Swaps in a Minibinder Against Helicobacter Acylphosphatase

The target was acylphosphatase from Helicobacter, possibly a single domain of it.

Target sequence: MKHYKITAKGKVQGVGYRNFTKLQADKRHYIGTVQNLENGNVEIYIGLPDYSHLGEFLELLWAGNGRMQTNTFEVEIVKESNFEHKDSKDFQVIS

Starting binder sequence: MSRERVVEVELNLEGDDGRRAKVLLRVRYRDDEVEEVEVVSVKRDVEGSEELSEEEIAEELFEHFAENRFQAPEEVLGWRVRSFTPSRLR

Structure prediction before any mutation:
Amino acid sequence: MKHYKITAKGKVQGVGYRNFTKLQADKRHYIGTVQNLENGNVEIYIGLPDYSHLGEFLELLWAGNGRMQTNTFEVEIVKESNFEHKDSKDFQVIS
Amino acid sequence: MSRERVVEVELNLEGDDGRRAKVLLRVRYRDDEVEEVEVVSVKRDVEGSEELSEEEIAEELFEHFAENRFQAPEEVLGWRVRSFTPSRLR
């Protein structure tokens, strides 16, 4: 299990990004969080089995819901201790 | 008609002794198969070190993306990948 901080940049706020991310993560039983940042980006913390699962997840977000337009991801490998909701039973949207 | 996709990827690498390097590359896919890996630049913390050859980086990453489409590697020439930044160019 590896943990990632993903920052999505593009047309990513006001387009259903956070709810779409939660939907895809819940279907796959991934744990983590998603929230809007004041700078217009979306920030995701997520635990994934490996880089293969990361690549698949990013492709889902790039495909999006028809309104989202992610241009760039910044991905950092992080420690589990950086998760605020690591004990949650599902993926969490943070307001 | 064939489909072309170009993704620009920035990799931040860390060696076992804490040395850092930043590699900028472009990965070209045609019909979802890797066609080319171009190393755009390699910036090292320690100038003058040639441990990370552009030719060897391109060769290893081409083999990687041929097997692991749309995925970042865990290591490049023995250096760990600490972060990466894929950007869709086309």

All structures and binding effects described here were computed, not measured, and may be mistaken.

1. The first trial made the swap P73K in a binder loop, where Pro73 only grazed the target's Tyr51. Modeling suggested that, upon this swap, the binder lost much of its affinity for the target. The variant could not be placed reliably, so the lysine's contacts were unknown. Since the proline touched so little, its value may have lain in stiffening the loop. The starting design remained the parent, meaning the best design so far and the basis for the next trial.

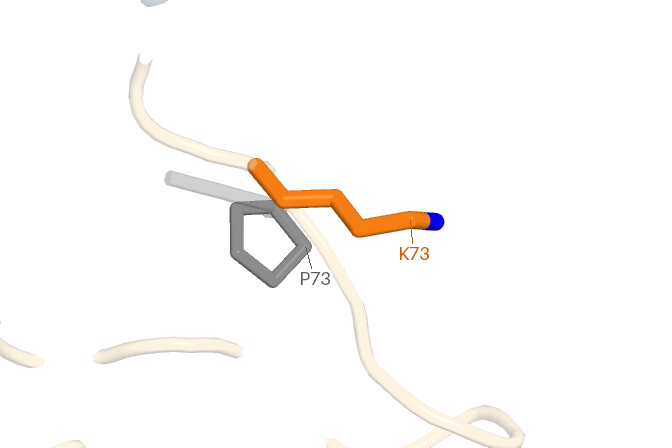
The binder's P73K swap, with the old side chain in gray and the new one in orange; target residues, blue in these close-ups, lie too far away to appear here. Here and below, any dashes link polar atoms that lie close in one sampled model; the text follows the consensus of the predictions, so the two can differ.

2. This trial combined F70Y, A72L, R82K and F84W. In the binder's loop, Phe70 had rested against target Glu59 and Ala72 against target Tyr51. In its fourth strand, Arg82 had brushed target Glu76 and Ile77, while Phe84 had nestled among target Leu54, Leu58 and Val75 and paired its backbone with that valine. Following these swaps, the complex was predicted to be far less stable. No dependable binding arrangement emerged. Added bulk at positions 70, 72 and 84 may have crowded the interface, but no single swap could be blamed, and none was kept.

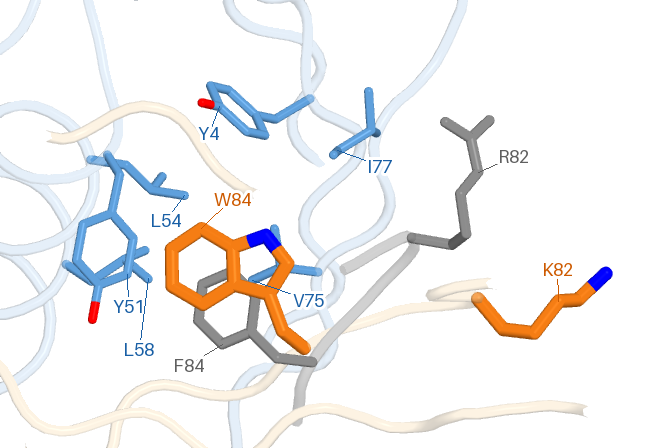
The binder's F84W and R82K swaps, with target Tyr4, Tyr51, Leu54, Leu58, Val75 and Ile77.

3. Next, F70Y was tried alone, adding a hydroxyl to the binder ring that lay against Glu59 of the target helix. The swap appeared highly detrimental to predicted binding. The model gave no trustworthy position for the variant. A plausible reading was that the site had little room for a longer, more polar ring. This swap was thus enough to cause a loss like that in trial 2, although the other swaps there were not thereby shown to be harmless. The parent kept Phe70.

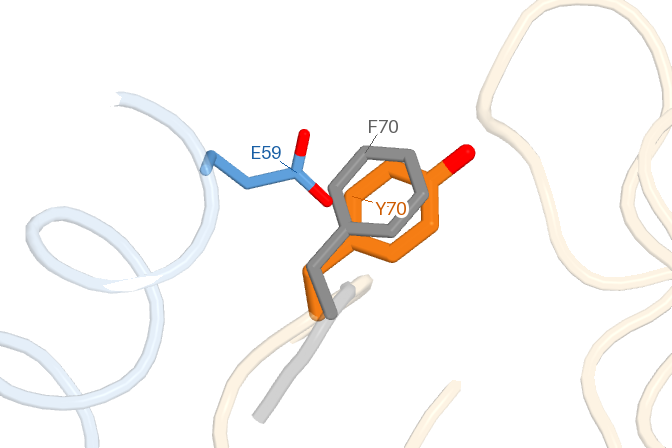
The binder's F70Y swap, laid onto the parent's pose beside target Glu59.

4. The swap S83W put a large aromatic side chain on the binder's fourth strand, where Ser83 had touched target Glu76. In the modeling, the binder lost affinity for the target. Its placement became uncertain, leaving no new contacts to examine. Neighboring side chains on a strand point to opposite faces, so the tryptophan probably faced away from the hydrophobic patch used by binder Phe84 and may have fitted poorly beside the glutamate. The serine stayed.

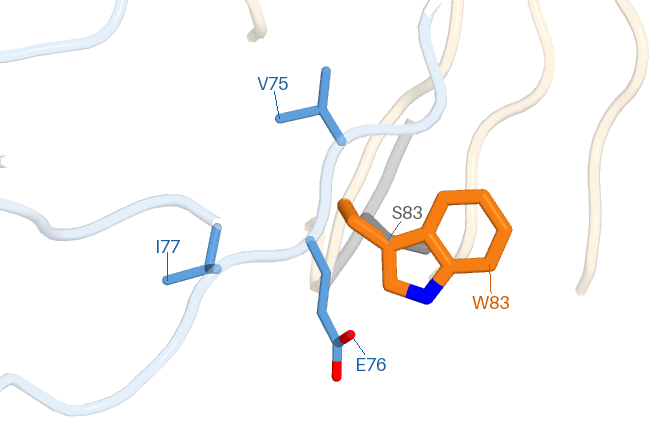
The binder's S83W swap, superimposed on the parent's pose with target Val75, Glu76 and Ile77.

5. The swap Q71S shortened a polar side chain in the binder's loop. Gln71 had lain against target Ser52 and formed a hydrogen bond with it. Following the swap, the computed complex was about equally stable. Ser71 gave up those contacts and leaned on target Tyr51 instead. Either the new contact made up for the old ones, or the hydrogen bond had been worth little, as is common where water can supply a substitute. The parent was unchanged.

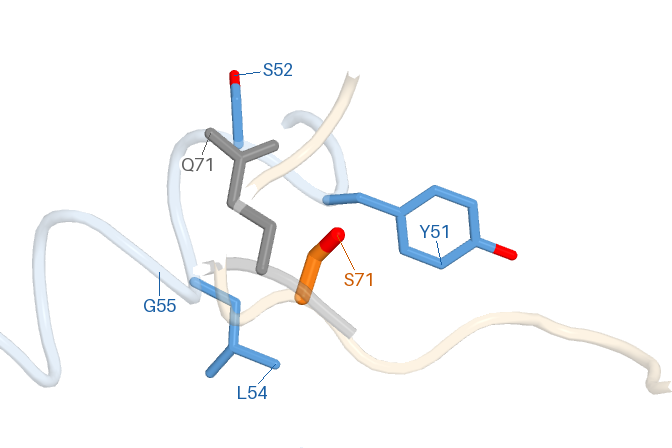
The binder's Q71S swap, with target Tyr51, Ser52, Leu54 and Gly55.

6. This trial made V81Y in the binder's fourth strand, where Val81 had only glancing contact with target Tyr51 and Ile77. The swap appeared strongly detrimental to modeled binding. No convincing complex was found, and the valine's faint contacts did not explain so large a loss. The tyrosine may have been too big for the space, or may have disturbed the binder's own packing. It was discarded.

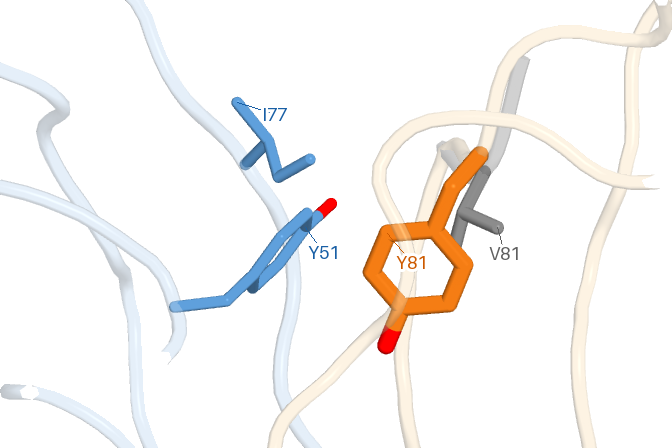
The binder's V81Y swap, laid onto the parent's pose near target Tyr51 and Ile77.

7. The swap Q71L replaced the binder's Gln71, the hydrogen-bonding partner of target Ser52, with a hydrophobic residue of similar size. Modeling suggested that, upon this swap, the binder gained a great deal of affinity. Leu71 settled against Tyr51, Leu54 and Gly55 of the target helix. Glycine leaves a hollow on a helix surface, and covering it with a nonpolar side chain probably achieved what neither glutamine nor serine could. Elsewhere, the backbone of binder Ala72 formed a hydrogen bond to target Tyr51 in place of their earlier packing, and binder Arg88 gained hydrogen bonds to the backbone of target Trp62 and Thr70. Binder Arg5 lost its salt bridge to target Glu59, and binder Pro86 its contact with target Trp62. This variant became the parent.

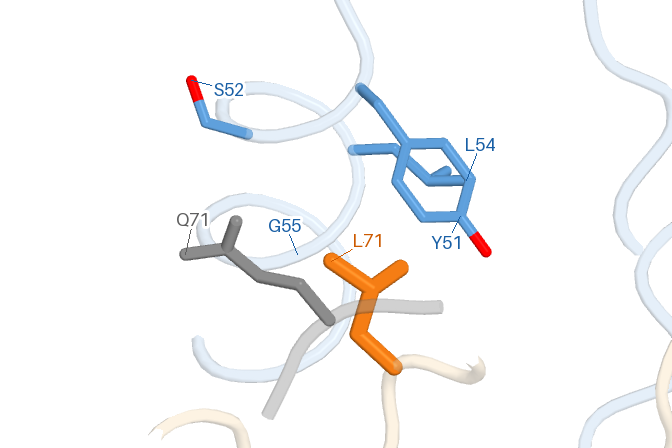
The binder's Q71L swap, with target Tyr51, Ser52, Leu54 and Gly55.

8. The swap F70R introduced a positive charge into the binder's loop, where Phe70 now lay against both Glu59 and Trp62 of the target. Following the swap, the complex was predicted to be much less stable. Arginine can in principle pair with glutamate and stack on tryptophan, but no reliable structure showed it doing either. The site probably favored nonpolar packing over a complementary charge, which is costly to remove from water. The parent was retained.

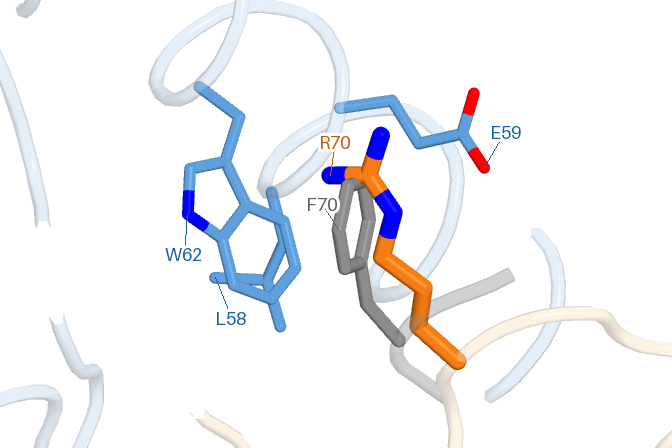
The binder's F70R swap, with target Leu58, Glu59 and Trp62.

9. Here F70M, A72Y, P73L and R82L were made together. In the binder's loop, Phe70 had contacted target Glu59 and Trp62, the Ala72 backbone had hydrogen-bonded to target Tyr51, and Pro73 had skimmed that same tyrosine. Binder Arg82 had paired backbones with target Ile77. The combination appeared very detrimental to computed binding, and the new side chains could not be located with confidence. Losing the proline was one suspect, given trial 1, and fitting a tyrosine into an alanine's space was another, but their effects could not be separated. All were dropped.

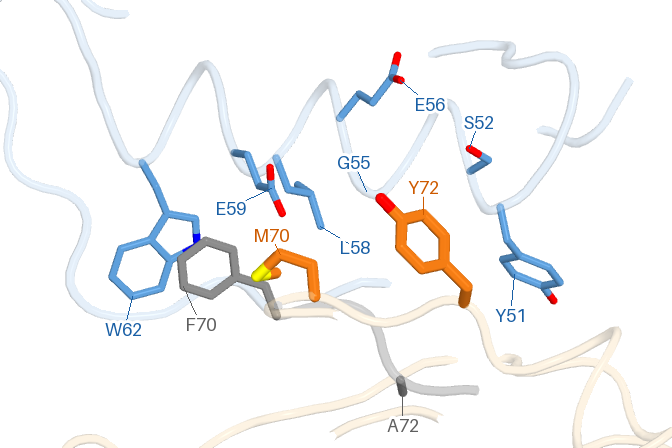
The binder's F70M and A72Y swaps, with target residues including Tyr51, Gly55, Leu58, Glu59 and Trp62.

10. This trial joined F70I, E74Y, R82L and R88Y. Binder Phe70 had touched target Glu59 and Trp62, and binder Glu74 had formed a salt bridge with target Lys2 while resting on target Tyr51. Binder Arg82 and Arg88 had paired backbones with target Ile77 and Asn71, respectively. Arg88 had also lain along target Trp62 and Asn71 and hydrogen-bonded to the backbone of target Trp62 and Thr70. According to the model, the binder lost affinity heavily. It had no well-defined position on the target. The new side chains could not have reproduced the salt bridge or the arginine's bonding pattern, which may have contributed, though the cause was not isolated. The parent stood.

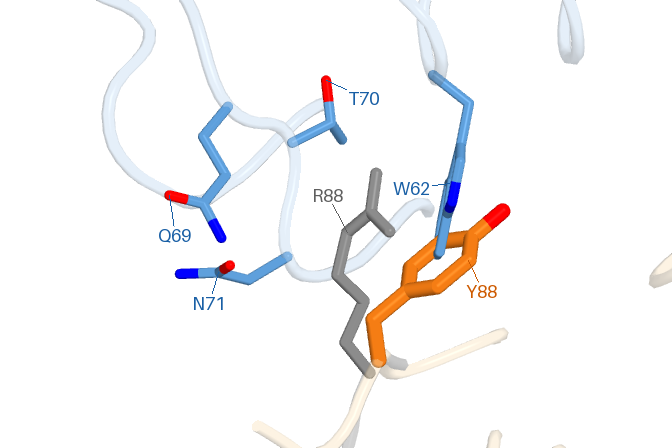
The binder's R88Y swap, laid onto the parent's pose with target Trp62, Gln69, Thr70 and Asn71.

11. The single swap R88M kept a long, flexible side chain on the binder's fourth strand but removed the charged tip that had bonded to the backbone of target Trp62 and Thr70. Following the swap, the modeled complex was far less stable. Met88 still touched target Trp62 and paired backbones with target Asn71, but the side-chain hydrogen bonds were gone, suggesting that packing alone was a poor substitute. Other contacts shifted too: binder Glu74, Arg82 and Phe84 let go of target Tyr51, Ile77 and Leu54, respectively, while binder Arg5 and Pro86 regained target Glu59 and Trp62. The parent kept its arginine.

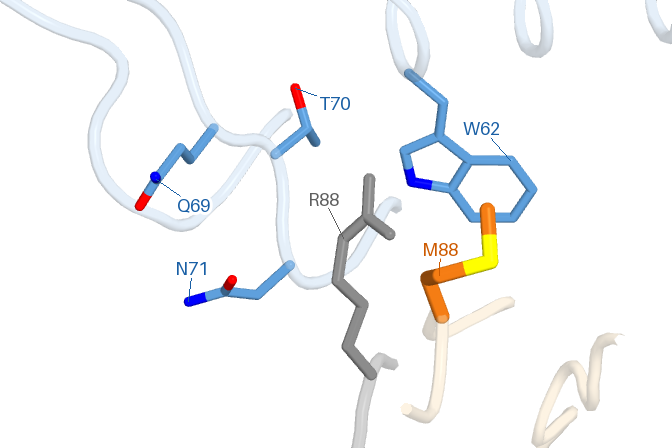
The binder's R88M swap, with target Trp62, Gln69, Thr70 and Asn71.

12. The next set was E74I, R82V, T85G and R88I. Binder Glu74 had engaged target Lys2 and Tyr51. Along the binder's strand, Arg82 had paired with target Ile77, Thr85 had touched the target's own Glu74, and Arg88 had held target Trp62, Thr70 and Asn71. These swaps appeared severely detrimental to predicted binding. No credible arrangement was obtained. Removing Arg88 had already been costly alone, and glycine tends to destabilize strands, so either could have played a part. Nothing was carried forward.

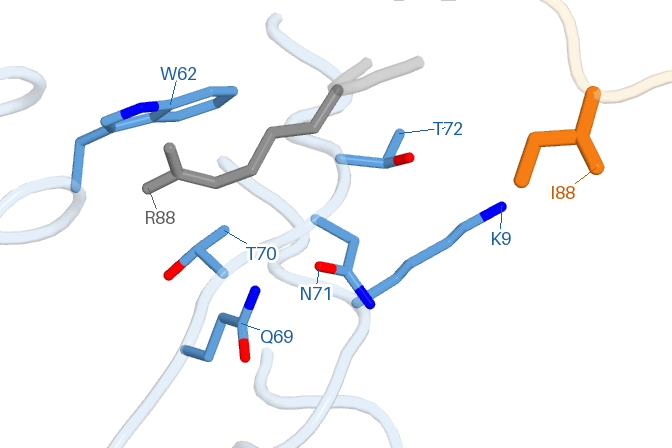
The binder's R88I swap, superimposed on the parent's pose with target Lys9, Trp62, Gln69, Thr70, Asn71 and Thr72.

13. The swap F70L exchanged the binder ring that lay against target Glu59 and Trp62 for a smaller, branched hydrophobic side chain. Modeling suggested that, upon this swap, the binder gained affinity for the target. Leu70 kept both contacts and also reached target Leu58. It probably fitted the helix surface more closely than the flat ring had, a reading consistent with the losses seen for the longer and more polar tyrosine and arginine. This design, carrying Leu70 and Leu71, became the parent.

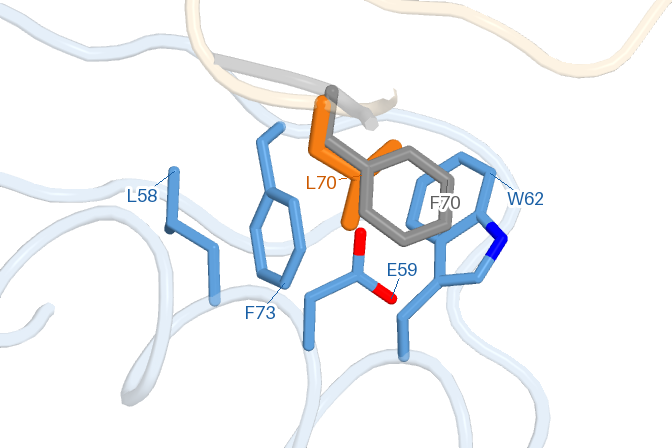
The binder's F70L swap, with target Leu58, Glu59, Trp62 and Phe73.

14. This trial combined E74W, R82I, P86T and R88F. Binder Glu74 had rested on target Tyr51, and binder Arg82, Pro86 and Arg88 had paired backbones with target Ile77, Phe73 and Asn71. Pro86 had also pressed against that phenylalanine, and Arg88 had bonded to the backbone of target Trp62 and Thr70. Following the swaps, the complex was predicted to be less stable. The backbone pairing survived, Trp74 touched target Tyr51, Phe88 touched target Trp62 and Asn71, and binder Arg69 picked up a contact with target Trp62. However, Thr86 did not pack against target Phe73, the side-chain hydrogen bonds at position 88 vanished, and binder Phe84 drew away from target Leu54 and Leu58. Intact strand pairing apparently could not offset these combined losses, and the set was rejected.

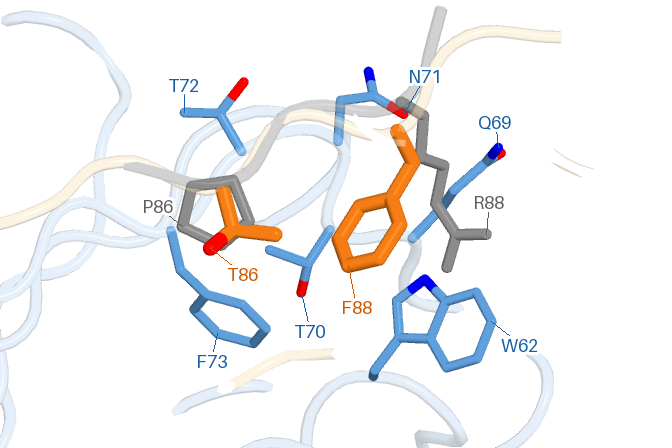
The binder's R88F and P86T swaps, with target Trp62, Gln69, Thr70, Asn71, Thr72 and Phe73.

15. The swaps L70F, L71E, F84Y and R88Y came together. Binder Leu70 had covered target Leu58, Glu59 and Trp62, and binder Leu71 had covered target Tyr51, Leu54 and Gly55. On the binder's strand, Phe84 had sat among target Leu54, Leu58 and Val75, and Arg88 had engaged target Trp62, Thr70 and Asn71. The set appeared highly detrimental to modeled binding. The variant's placement was unresolved. Bringing a charge and a hydroxyl to a largely nonpolar surface may have hurt, but the set also reversed trial 13 and removed Arg88, so the loss could not be apportioned. The parent was kept.

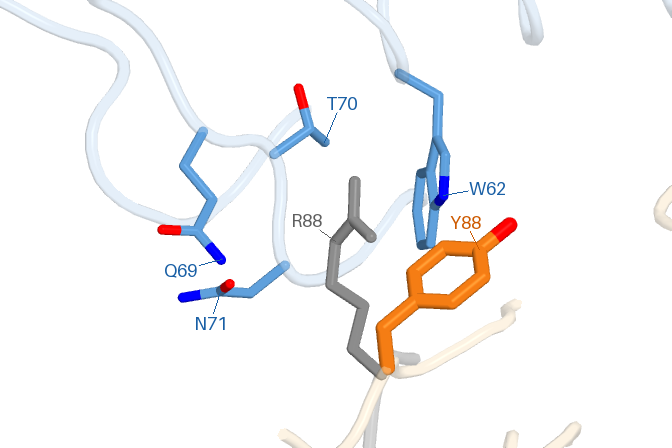
The binder's R88Y swap, overlaid on the parent's pose beside target Trp62, Gln69, Thr70 and Asn71.

16. The swap L71T was made alone, at the binder position that lay against target Tyr51, Leu54 and Gly55. The modeling indicated that the binder lost much of its affinity. No firm contacts could be assigned to the threonine. Being shorter and partly polar, it probably could not cover the patch as leucine did, in keeping with the weaker predictions for glutamine and serine here. Leu71 stayed.

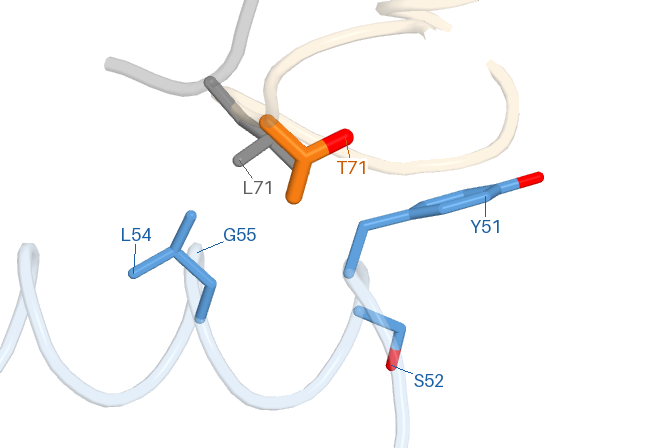
The binder's L71T swap, with target Tyr51, Ser52, Leu54 and Gly55.

17. This trial made V7M, R69H, E74D and S87T. Val7, in the binder's first strand, had no lasting contact with the target. In the binder's loop, Arg69 had formed a salt bridge with target Glu59, and Glu74 had touched target Tyr51. Binder Ser87 had lain against target Thr72 and hydrogen-bonded to it. Following these swaps, the computed complex was more stable. Met7 reached target Trp62, while His69 hydrogen-bonded to target Glu59 and lay against both it and Trp62. Asp74 and Thr87 preserved their predecessors' contacts, and binder Arg88 lost its hydrogen bond to the backbone of target Trp62. Fuller burial of that tryptophan was a likely source of the gain, though no swap was tested alone. All four passed into the new parent.

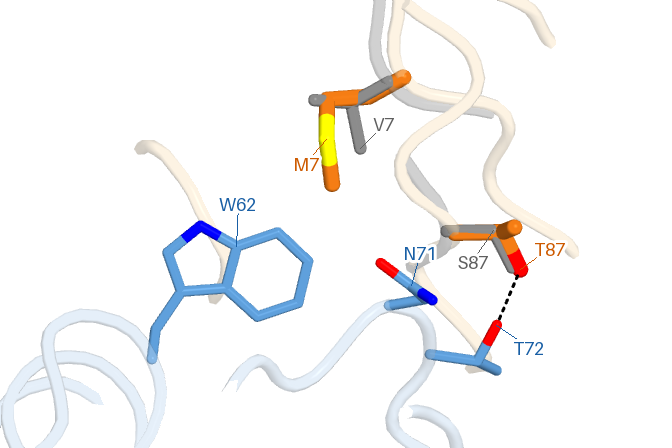
The binder's S87T and V7M swaps, with target Trp62, Asn71 and Thr72.

18. The swap E60I fell in the binder's first helix, where Glu60 made no persistent contact with the target. It appeared strongly detrimental to predicted binding. Ile60 made no steady contact either, but the binder shifted on the target, and its His69 lost hold of target Glu59 and Trp62. The effect was presumably indirect: a hydrophobic, beta-branched residue may have altered the helix and the way it presented the following loop. The parent kept Glu60.

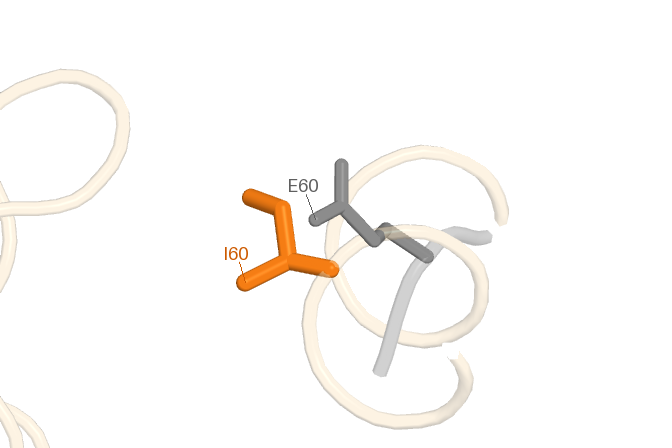
The binder's E60I swap, with no target residue near enough to be drawn.

19. This trial combined H69R, L70F, P86I and T87S. Binder His69 had engaged target Glu59 and Trp62. Binder Leu70 by now touched target Leu58, Glu59, Trp62 and Phe73, with a hydrogen bond from its backbone to that glutamate. Binder Pro86 had packed and paired with target Phe73, and binder Thr87 had bonded to target Thr72. Modeling suggested that, upon these swaps, the binder lost a great deal of affinity. Arg69 scarcely reached target Glu59, Phe70 touched only target Glu59 and Trp62, and Ile86 kept just the backbone pairing, while Ser87 matched the threonine's contacts. Thinner packing around target Leu58, Trp62 and Phe73 probably accounted for the combined loss. The parent was retained.

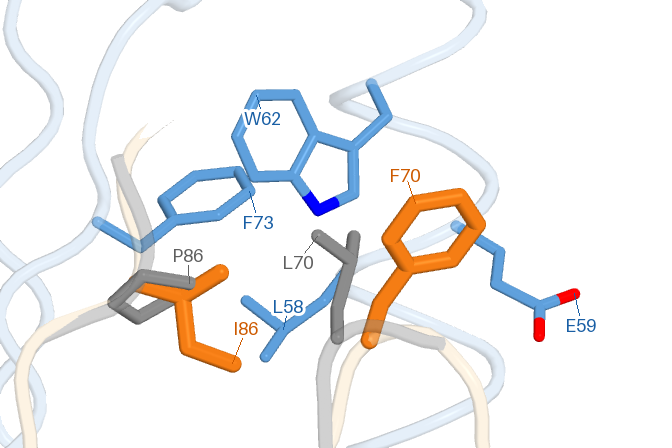
The binder's L70F and P86I swaps, with target Leu58, Glu59, Trp62 and Phe73.

The best design overall came from trial 17. It carried V7M, R69H, F70L, Q71L, E74D and S87T, and was predicted to bind far better than the starting design.

Final binder sequence: MSRERVMEVELNLEGDDGRRAKVLLRVRYRDDEVEEVEVVSVKRDVEGSEELSEEEIAEELFEHFAENHLLAPDEVLGWRVRSFTPTRLR

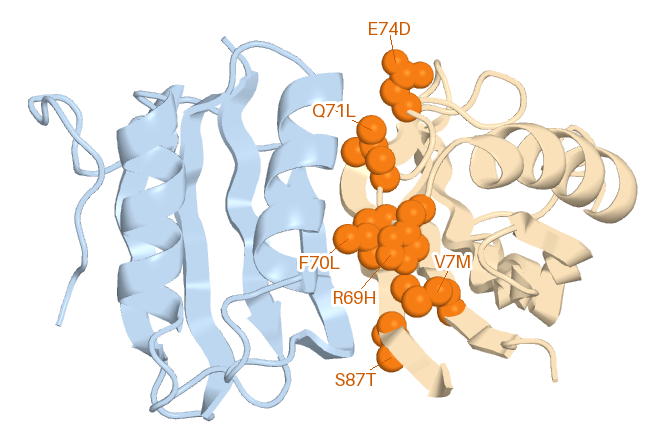
The whole final complex, with the target in pale blue, the binder in pale orange and the side chains that differ from the start as orange spheres.

The predictions favored a binder that paired a strand with the target's sheet while covering the adjacent helix. The backbones of binder residues 82, 84, 86 and 88 bonded to target Ile77, Val75, Phe73 and Asn71. Along that strand, the favored design had phenylalanine at 84 against target Tyr51, Leu54, Leu58 and Val75, proline at 86 against target Phe73, and a small hydroxyl-bearing residue at 87 for target Thr72. At 88, arginine, able to lie on target Trp62 and also bond to the target backbone, was much preferred to methionine.

On the helix, the clearest preferences were for leucine at binder position 71, over target Tyr51, Leu54 and Gly55, and leucine at 70, against target Leu58, Glu59, Trp62 and Phe73. Binder Met7 and His69 added cover for target Trp62, although they were supported only as part of a group. The predictions argued against polar residues at binder position 71, tyrosine or arginine at 70, and large aromatics at 81 or 83. They also favored keeping binder Pro73 and Glu60, which had little or no contact with the target but may have held the binding loop in shape.